A nanobody against a cyanobacterial DUF3368 protein

A lysine at the end of a helix is the landmark of this site, its positive charge standing beside a patch of leucine, valine and isoleucine. It belongs to the target, a DUF3368 domain-containing protein from Cyanophyceae, and the binder is a 120-residue nanobody. The structures and binding effects described here are plausible, but they are computed predictions and have not been measured.

Target sequence: MIVISDTSAITNLASINKLALLPLLYQQVIIPEAVYRELVDIEPPVPGSAEVQAASWLEVKLITNREVVERLQTEVRLDPGESEAIALVLELGADLLLIDERRGRAEADRLGIKITGLLGILVEAKR

Starting nanobody: QVQLVETGGGLVQAGGSLRLSCAASGNTLSDYAVGWFRQAPGKQRELVAAIFTDGDTIYADSVKGRFTISRDNTKGSVYLQMNSLKPEDTAVYYCAAVLSGGPGPWDLYWGRGTQVTVSS

Co-folded model of the target and the binder:
């Protein structure tokens, strides 16, 4: 199972002390480089920044298809993290995208990408 | 399809209280996990509180002790009682719902949002 996340799922889980749910539910989570930079290269530090840097269950991958990223940014007006996350799903044939932002979710749905968000993660964990 | 409607937002002085309501048009929220989220300008949407179908709750640390999420399964509504409001609580508040026993993928529904403004 290949699971890709945007930034907001990670920061929100960290801010409620539930980041450990990600490896519990999914074992491994992949993020694109833009999402990693949003988590660790921001001052002041965002929730989860330290945990992400130490996480063995988190893998960072580079996007190779920059045309898709650019189209998502310019035509759909997604931010860099969301654009790279969707592009990475398409490159890897990922099974699930963790994303909450409305435009990003709408575009993922249009592309046939299976999605969930923070509330769905919490519901799944409760089962 | 579930359409969520938030009500109860408005302007309030710091230290004051507001009660937000979330209801589903044409359906009940009784079988849904429901969360309240908020988004201030220029910030990411963040979870404030969630309530599950079994009544368990989760709160963001920033609102613990001040905010209470509850549900009324007879009316099929979910509420957020916000006490001791601070200017930093100013945001658009959204309710969201996920069918707790449904098949995947999870059907996540969002409301349009209601503005809460806390003046100092």
């Amino acid at each position: 199972m290949i699971v890709i996340s945007d930034t907001s799922a990670i920061t929100n889980l960290a801010s409620i002390n539930k980041l450990a749910l990600l490896p519990l539910l999914y074992q491994q989570v992949i993020i694109p480089e833009a999402v990693y930079r949003e988590l660790v290269d921001i001052e002041p530090p965002v929730p989860g920044s330290a945990e992400v840097q130490a996480a063995s269950w988190l893998e960072v991958k580079l996007i190779t298809n920059r045309e898709v990223v650019e189209r998502l940014q310019t035509e759909v007006r997604l931010d860099p993290g969301e654009s790279e996350a969707i592009a990475l799903v398409l490159e890897l044939g990922a099974d699930l995208l963790l994303i909450d932002e409305r435009r990003g979710r709408a575009e993922a749905d249009r592309l046939g990408i299976k999605i969930t968000g923070l509330l769905g993660i919490l519901v799944e964990a409760k089962r | 399809q579930v359409q969520l409607v938030e009500t109860g937002g408005g302007l309030v002085q710091a230290g004051g209280s507001l009660r937000l309501s979330c209801a589903a048009s044409g359906n009940t929220l009784s079988d849904y996990a429901v969360g309240w989220f908020r988004q201030a300008p220029g910030k990411q949407r963040e979870l404030v509180a969630a309530i599950f179908t079994d009544g368990d709750t989760i709160y963001a640390d920033s609102v613990k002790g001040r905010f209470t999420i509850s549900r009324d399964n007879t009316k099929g509504s979910v509420y957020l009682q916000m006490n001791s409001l601070k200017p930093e609580d100013t945001a658009v508040y959204y309710c969201a719902a996920v069918l707790s026993g449904g098949p995947g993928p999870w059907d996540l529904y969002w409301g349009r949002g209601t503005q809460v403004t806390v003046s100092s």

Positions are counted straight along each chain, without antibody numbering. The lysine is target K126, and in the starting model it forms salt bridges with D54 and D56 of the binder's CDR2. Binder F52 and I58, framework residues F37 and L47, and CDR3 residues V98 and L108 cover the hydrophobic patch of target I16, L118, L119, L122 and V123. Each variant mutates the binder and is compared with the incumbent, the best design so far.

The first variant combines G to M at position 35 with G to L at position 102, and it ranks far worse. Binder G35, in CDR1, only grazes target L119, while G102, in CDR3, brushes target R127. With the larger side chains, the complex cannot be modelled reliably. Glycine fits tight spaces and unusual backbone bends, so either replacement could be disruptive.

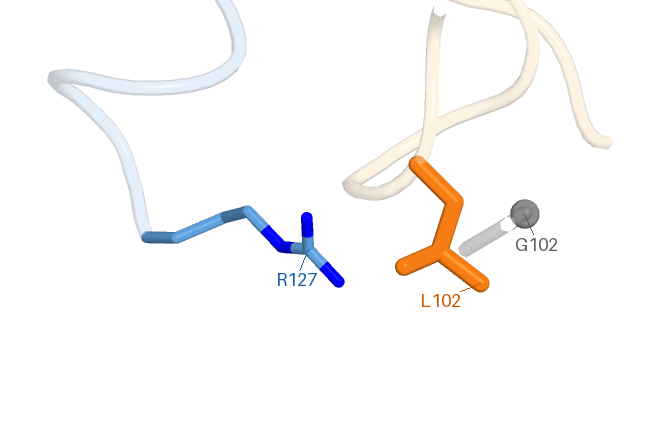
G to L at position 102 near target R127, overlaid on the earlier pose, with the old residue gray, the new one orange and the target blue. Here and below, any dashes link polar atoms that lie close in one sampled model; some don't hold up in repeat predictions, and the text doesn't count them.

F to Q at position 52, together with I to L at position 58, ranks worse. Binder F52 lies against target L122, V123 and K126. Glutamine hydrogen-bonds to the backbone of L122 and stays against L122 and K126, but leaves V123. Binder L58 covers target I16 and L122 as isoleucine does. Elsewhere, the framework trades contacts around target N12 and S15, and binder L108 loses target L119. A polar amide may be a poor cover for this patch, though neither mutation is isolated.

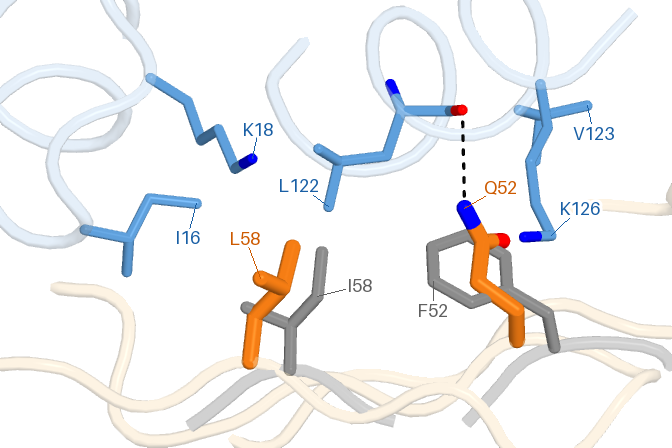
F to Q at position 52 and I to L at position 58, with target I16, K18, L122, V123 and K126.

Pairing G to L at position 35 with W to Y at position 106 gives a variant that ranks far worse. Binder W106, in CDR3, has only a glancing contact with target T116, and the variant yields no trustworthy pose. Position 35 has now been enlarged in two unsuccessful variants, which suggests little room near target L119, although each carries another mutation.

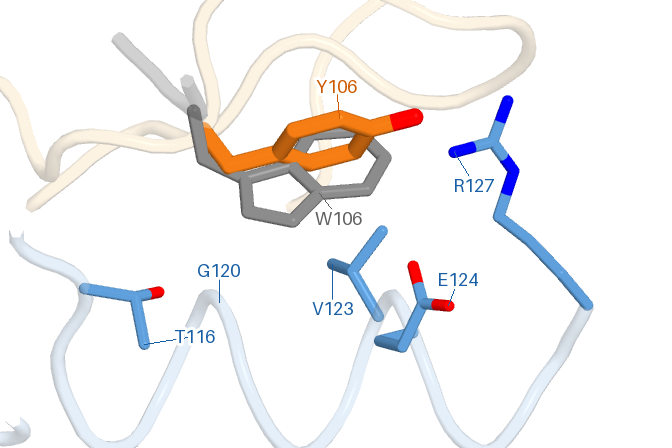
W to Y at position 106, overlaid on the earlier pose, with target T116, G120, V123, E124 and R127.

With D to E at position 54 and L to I at position 108, the design ranks worse. In the incumbent, binder D54 pairs with target K126, and binder L108 rests on target R105 and L119. The new placement is too uncertain to read. Both mutations preserve chemistry but alter geometry, lengthening the acid and moving the hydrophobic branch toward the backbone, so shape may matter at one or both positions.

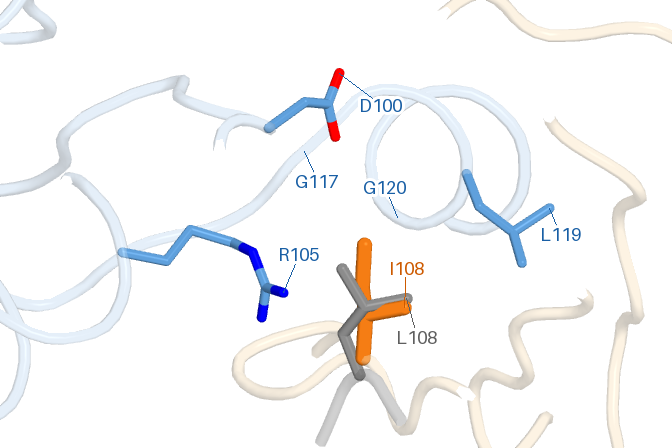
L to I at position 108, with target D100, R105, G117, L119 and G120.

On its own, W to Y at position 106 ranks better. The smaller, more polar ring trades a light touch on target T116 for equally light ones on target R105 and I115. Binder F37 now meets target L119, which binder L108 gives up, and binder W110 hydrogen-bonds to the backbone of target D100. The benefit may therefore come from how the surrounding residues settle. The result also points to leucine at position 35 as the liability in the earlier pair. Y106 is carried forward.

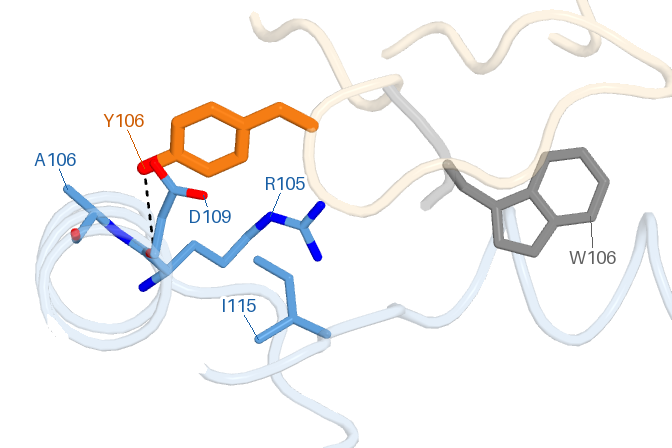
W to Y at position 106, with the old binder overlaid on the new pose, beside target R105, A106, D109 and I115.

Next comes P to L at position 105, which ranks worse. The proline, in CDR3, skims target I115, whereas leucine finds no lasting partner. Binder S100 gains a hydrogen bond to target R127, but binder W110 loses its bond to target D100. Proline restricts the backbone, and its likely role here is to hold the loop in shape.

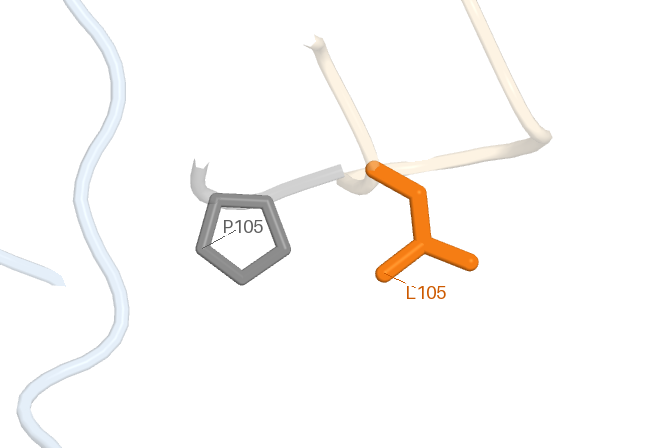
P to L at position 105, with the old binder overlaid on the new pose and no target residue near enough to draw.

A variant with G to A at position 102, P to L at position 105 and Y to L at position 106 also ranks worse. Binder A102 makes a backbone hydrogen bond to target R127, while L105 grazes target T116 and L106 grazes I115 and T116. Target L119 passes from binder F37 back to L108. The proline mutation is unfavorable alone, so the other two cannot be judged separately.

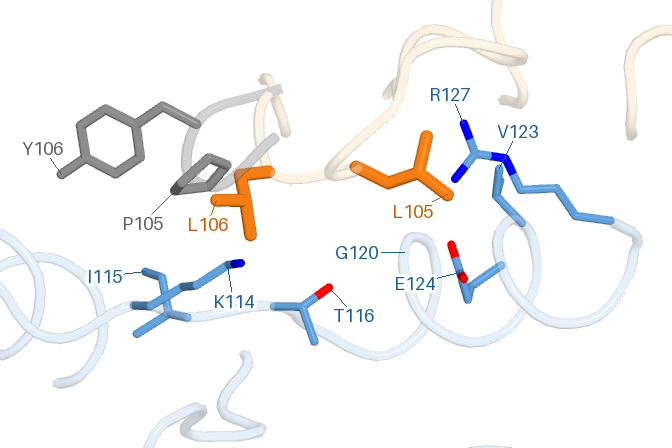
Y to L at position 106 and P to L at position 105, with the old binder overlaid on the new pose, near target I115, T116, V123 and R127.

F to R at position 52 is then combined with P to A at position 105. The result ranks far worse, and no dependable pose emerges. Arginine would bring a positive charge to target L122 and V123, right beside the positive K126, while alanine removes the proline's restraint on CDR3. Either could account for the decline.

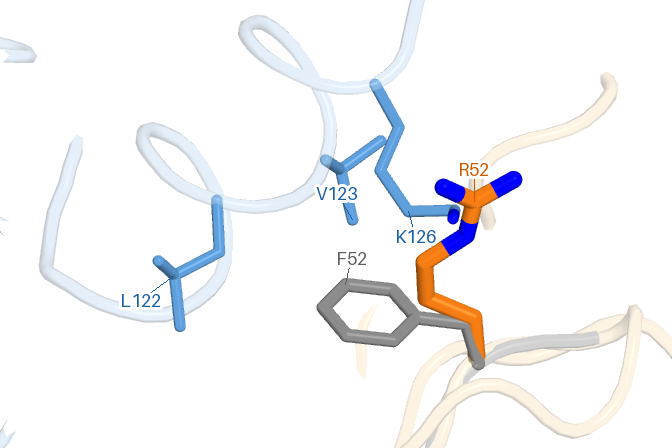
F to R at position 52, overlaid on the earlier pose, with target L122, V123 and K126.

The single mutation F to D at position 52 ranks far worse as well, again with an uncertain pose. An acid might seem a natural partner for target K126, but binder D54 and D56 already serve that lysine. Position 52 also covers target L122 and V123, where a short, charged side chain would probably lose packing and be costly to strip of water.

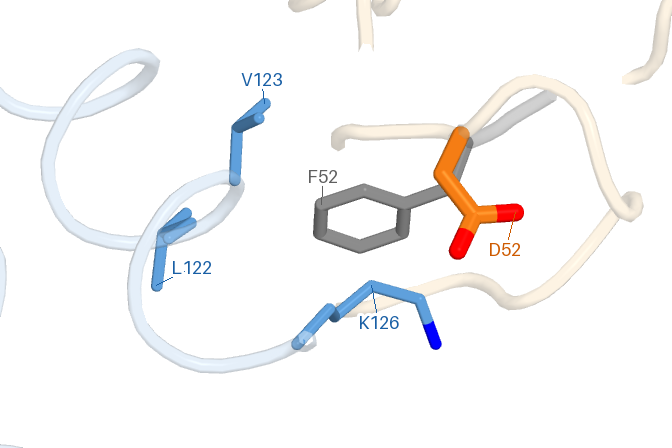
F to D at position 52, overlaid on the earlier pose, with target L122, V123 and K126.

Three mutations follow together: D to S at position 54, S to Y at position 100 and P to Y at position 103. This variant ranks far worse and cannot be placed with confidence. Serine gives up the charge that pairs with target K126. The tyrosines add bulk where binder S100 lightly meets target V123 and R127 and binder P103 brushes R127. Lost attraction and crowding are both possible causes.

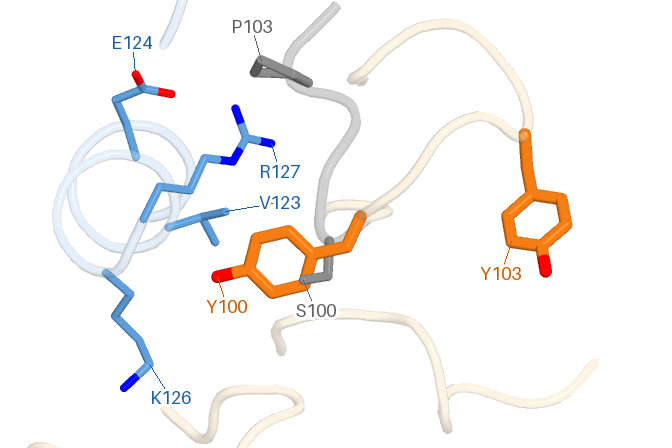
S to Y at position 100 and P to Y at position 103, overlaid on the earlier pose, with target V123, E124, K126 and R127.

I to E at position 58 with G to R at position 101 ranks better. Binder I58 lies on target I16 and L122. Glutamate gives up L122, keeps I16 and forms a salt bridge with target K18, a good match for a spot where the hydrophobic patch meets a charged rim. Binder R101 only brushes target R127, losing the glycine's backbone hydrogen bond, and binder D61 gains a bond between its backbone and that of target S15. The salt bridge is the likeliest explanation, but it is not tested alone. Both mutations join the incumbent.

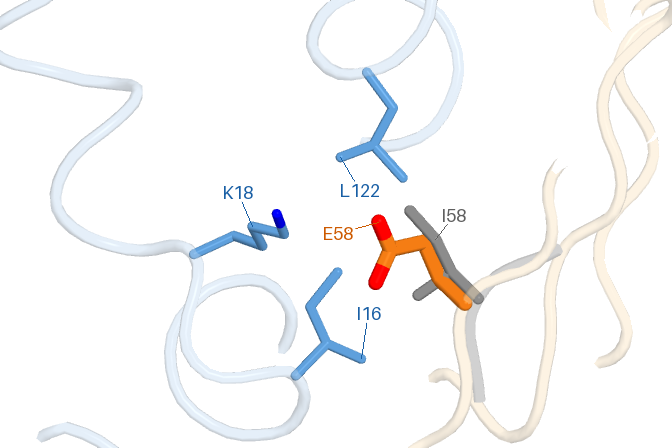
I to E at position 58, with target I16, K18 and L122.

Applied to this new incumbent, P to L at position 105 ranks far worse. Neither residue holds a persistent contact with the target. Binder G104 gains a backbone hydrogen bond to target E124, while binder W110 again loses its bond to target D100. The repeated loss supports the inference that proline acts through the shape of CDR3.

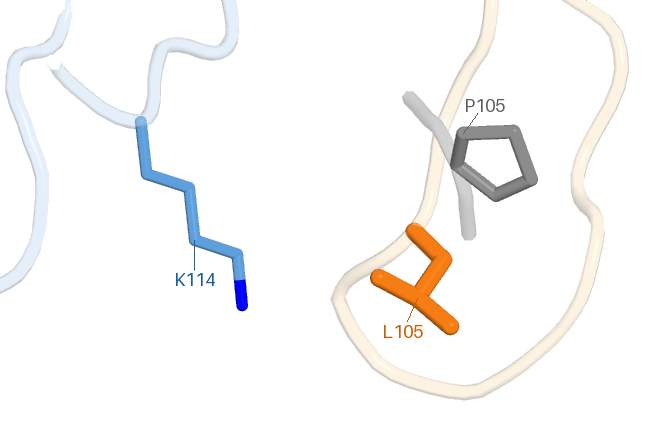
P to L at position 105, with the old binder overlaid on the new pose, near target K114.

A lone mutation in CDR1, D to L at position 31, ranks far worse. Neither side chain engages the target, and the only contact change is that binder E58 slips off target I16. The contacts do not explain so large a drop.

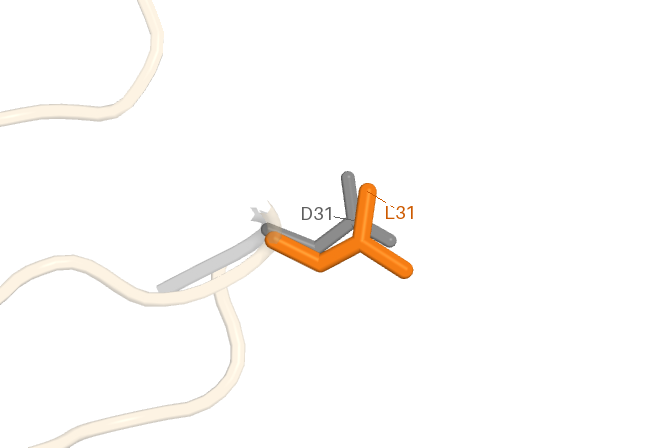
D to L at position 31, with no target residue near enough to draw.

When Y to L at position 32, F to L at position 52 and P to L at position 105 are made together, the variant ranks far worse. Of the original residues, only binder F52 bears steadily on the target, at L122, V123 and K126. The variant has no reliable pose, and since it includes the unfavorable proline mutation, it says little about the other leucines.

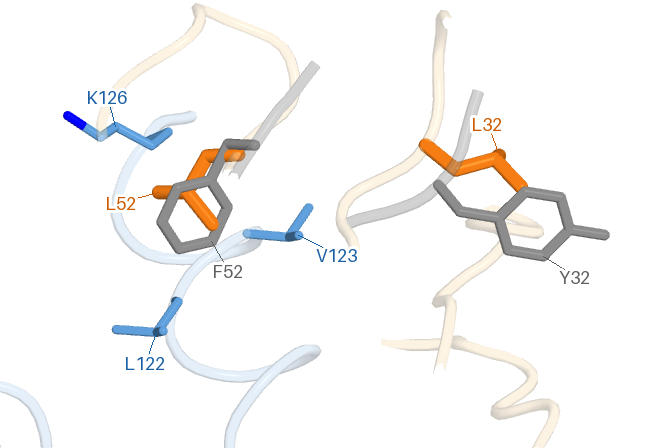
F to L at position 52 and Y to L at position 32, with target L122, V123 and K126.

Another combination, F to L at position 52, R to G at position 101 and P to L at position 105, likewise ranks far worse. Binder L52 keeps target L122 and K126 but falls short of V123. The restored G101 loses the arginine's slight contact with target R127, and L105 remains unengaged. Losing the proline could be enough to explain the outcome.

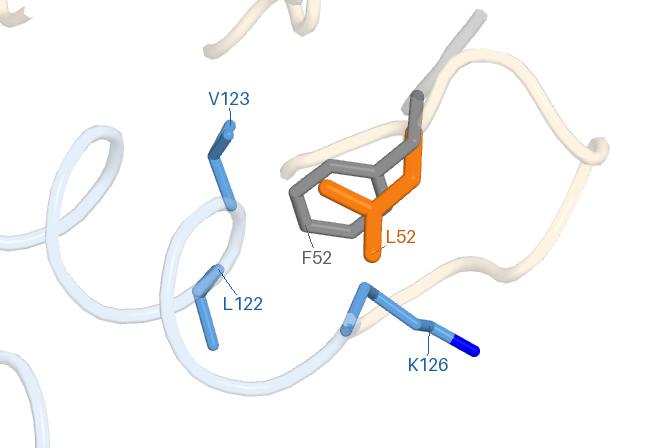
F to L at position 52, with target L122, V123 and K126.

Y to L at position 32, by itself, ranks far worse. Binder Y32 has no stable target contact, yet without it the pose becomes uncertain. The contacts offer no explanation, though the ring may support the binding loops from within the nanobody.

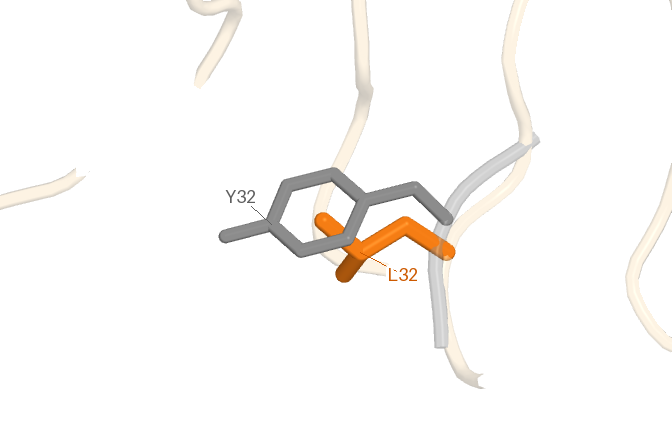
Y to L at position 32, with no target residue near enough to draw.

Y to L at position 32 accompanied by P to A at position 103 also ranks far worse. Binder L32 stays clear of the target, A103 loses the proline's light touch on target R127, and binder G102 loses its backbone hydrogen bond to that arginine. Because the tyrosine mutation causes a large drop alone, the alanine's effect remains unclear.

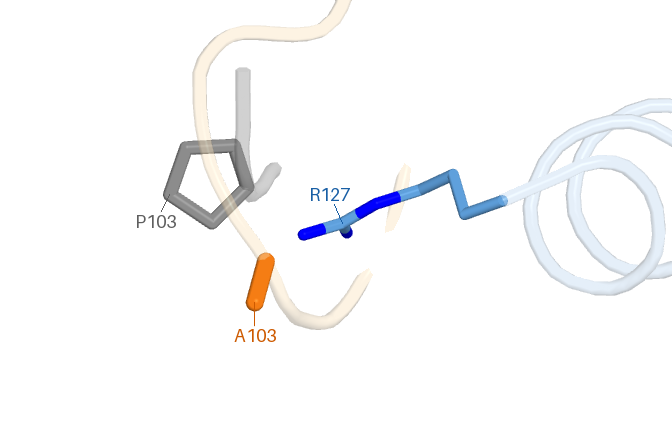
P to A at position 103, with target R127.

The combination of F to L at position 52, T to S at position 53 and P to A at position 103 ranks better and becomes the incumbent. Binder L52 sits against target L122 and K126, giving up V123 but staying hydrophobic, while S53 and A103 make no lasting contacts. Binder E58 now lies along target K18, and binder S100 gains a backbone hydrogen bond to target R127. Binder F37 leaves target L119, and W110 loses target D100, so that bond is evidently dispensable. No single mutation can take the credit, but leucine at 52 and alanine at 103 are tolerated here, with Y32 and P105 intact.

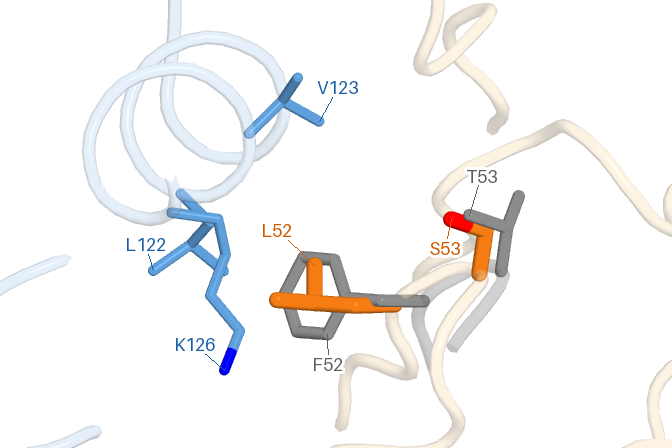
F to L at position 52 and T to S at position 53, with target L122, V123 and K126.

This design is the best overall, ranking far better than the start with a confidently predicted interface. It carries L52, S53, E58, R101, A103 and Y106. In its model, binder Y106 is well engaged, resting on target G120 and V123, hydrogen-bonding to E124 and R127, and making a backbone hydrogen bond with target R105.

Final nanobody: QVQLVETGGGLVQAGGSLRLSCAASGNTLSDYAVGWFRQAPGKQRELVAAILSDGDTEYADSVKGRFTISRDNTKGSVYLQMNSLKPEDTAVYYCAAVLSRGAGPYDLYWGRGTQVTVSS

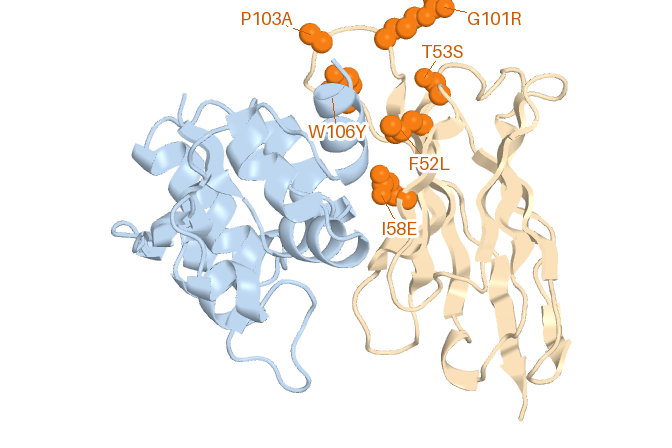
The final complex, with the target pale blue, the binder pale orange and the side chains that differ from the start as orange spheres.

For this target, the predictions favor a hydrophobic center bordered by acids. Binder L47 covers target N12, I16 and L118, V98 covers L119, and a nonpolar side chain at 52 covers L122. Aspartates at binder positions 54 and 56 pair with target K126, glutamate at 58 reaches K18, and D61 hydrogen-bonds to S15 and N17. In CDR3, tyrosine at 106 offers both a ring and a hydroxyl, L108 rests on target R105, and the small S100 and G102 make backbone hydrogen bonds with target R127. The predictions discourage charge at binder position 52 and, less certainly, bulk at 35. They also favor keeping binder D31, Y32 and P105, each of which makes little or no contact with the target yet ranks worse as leucine.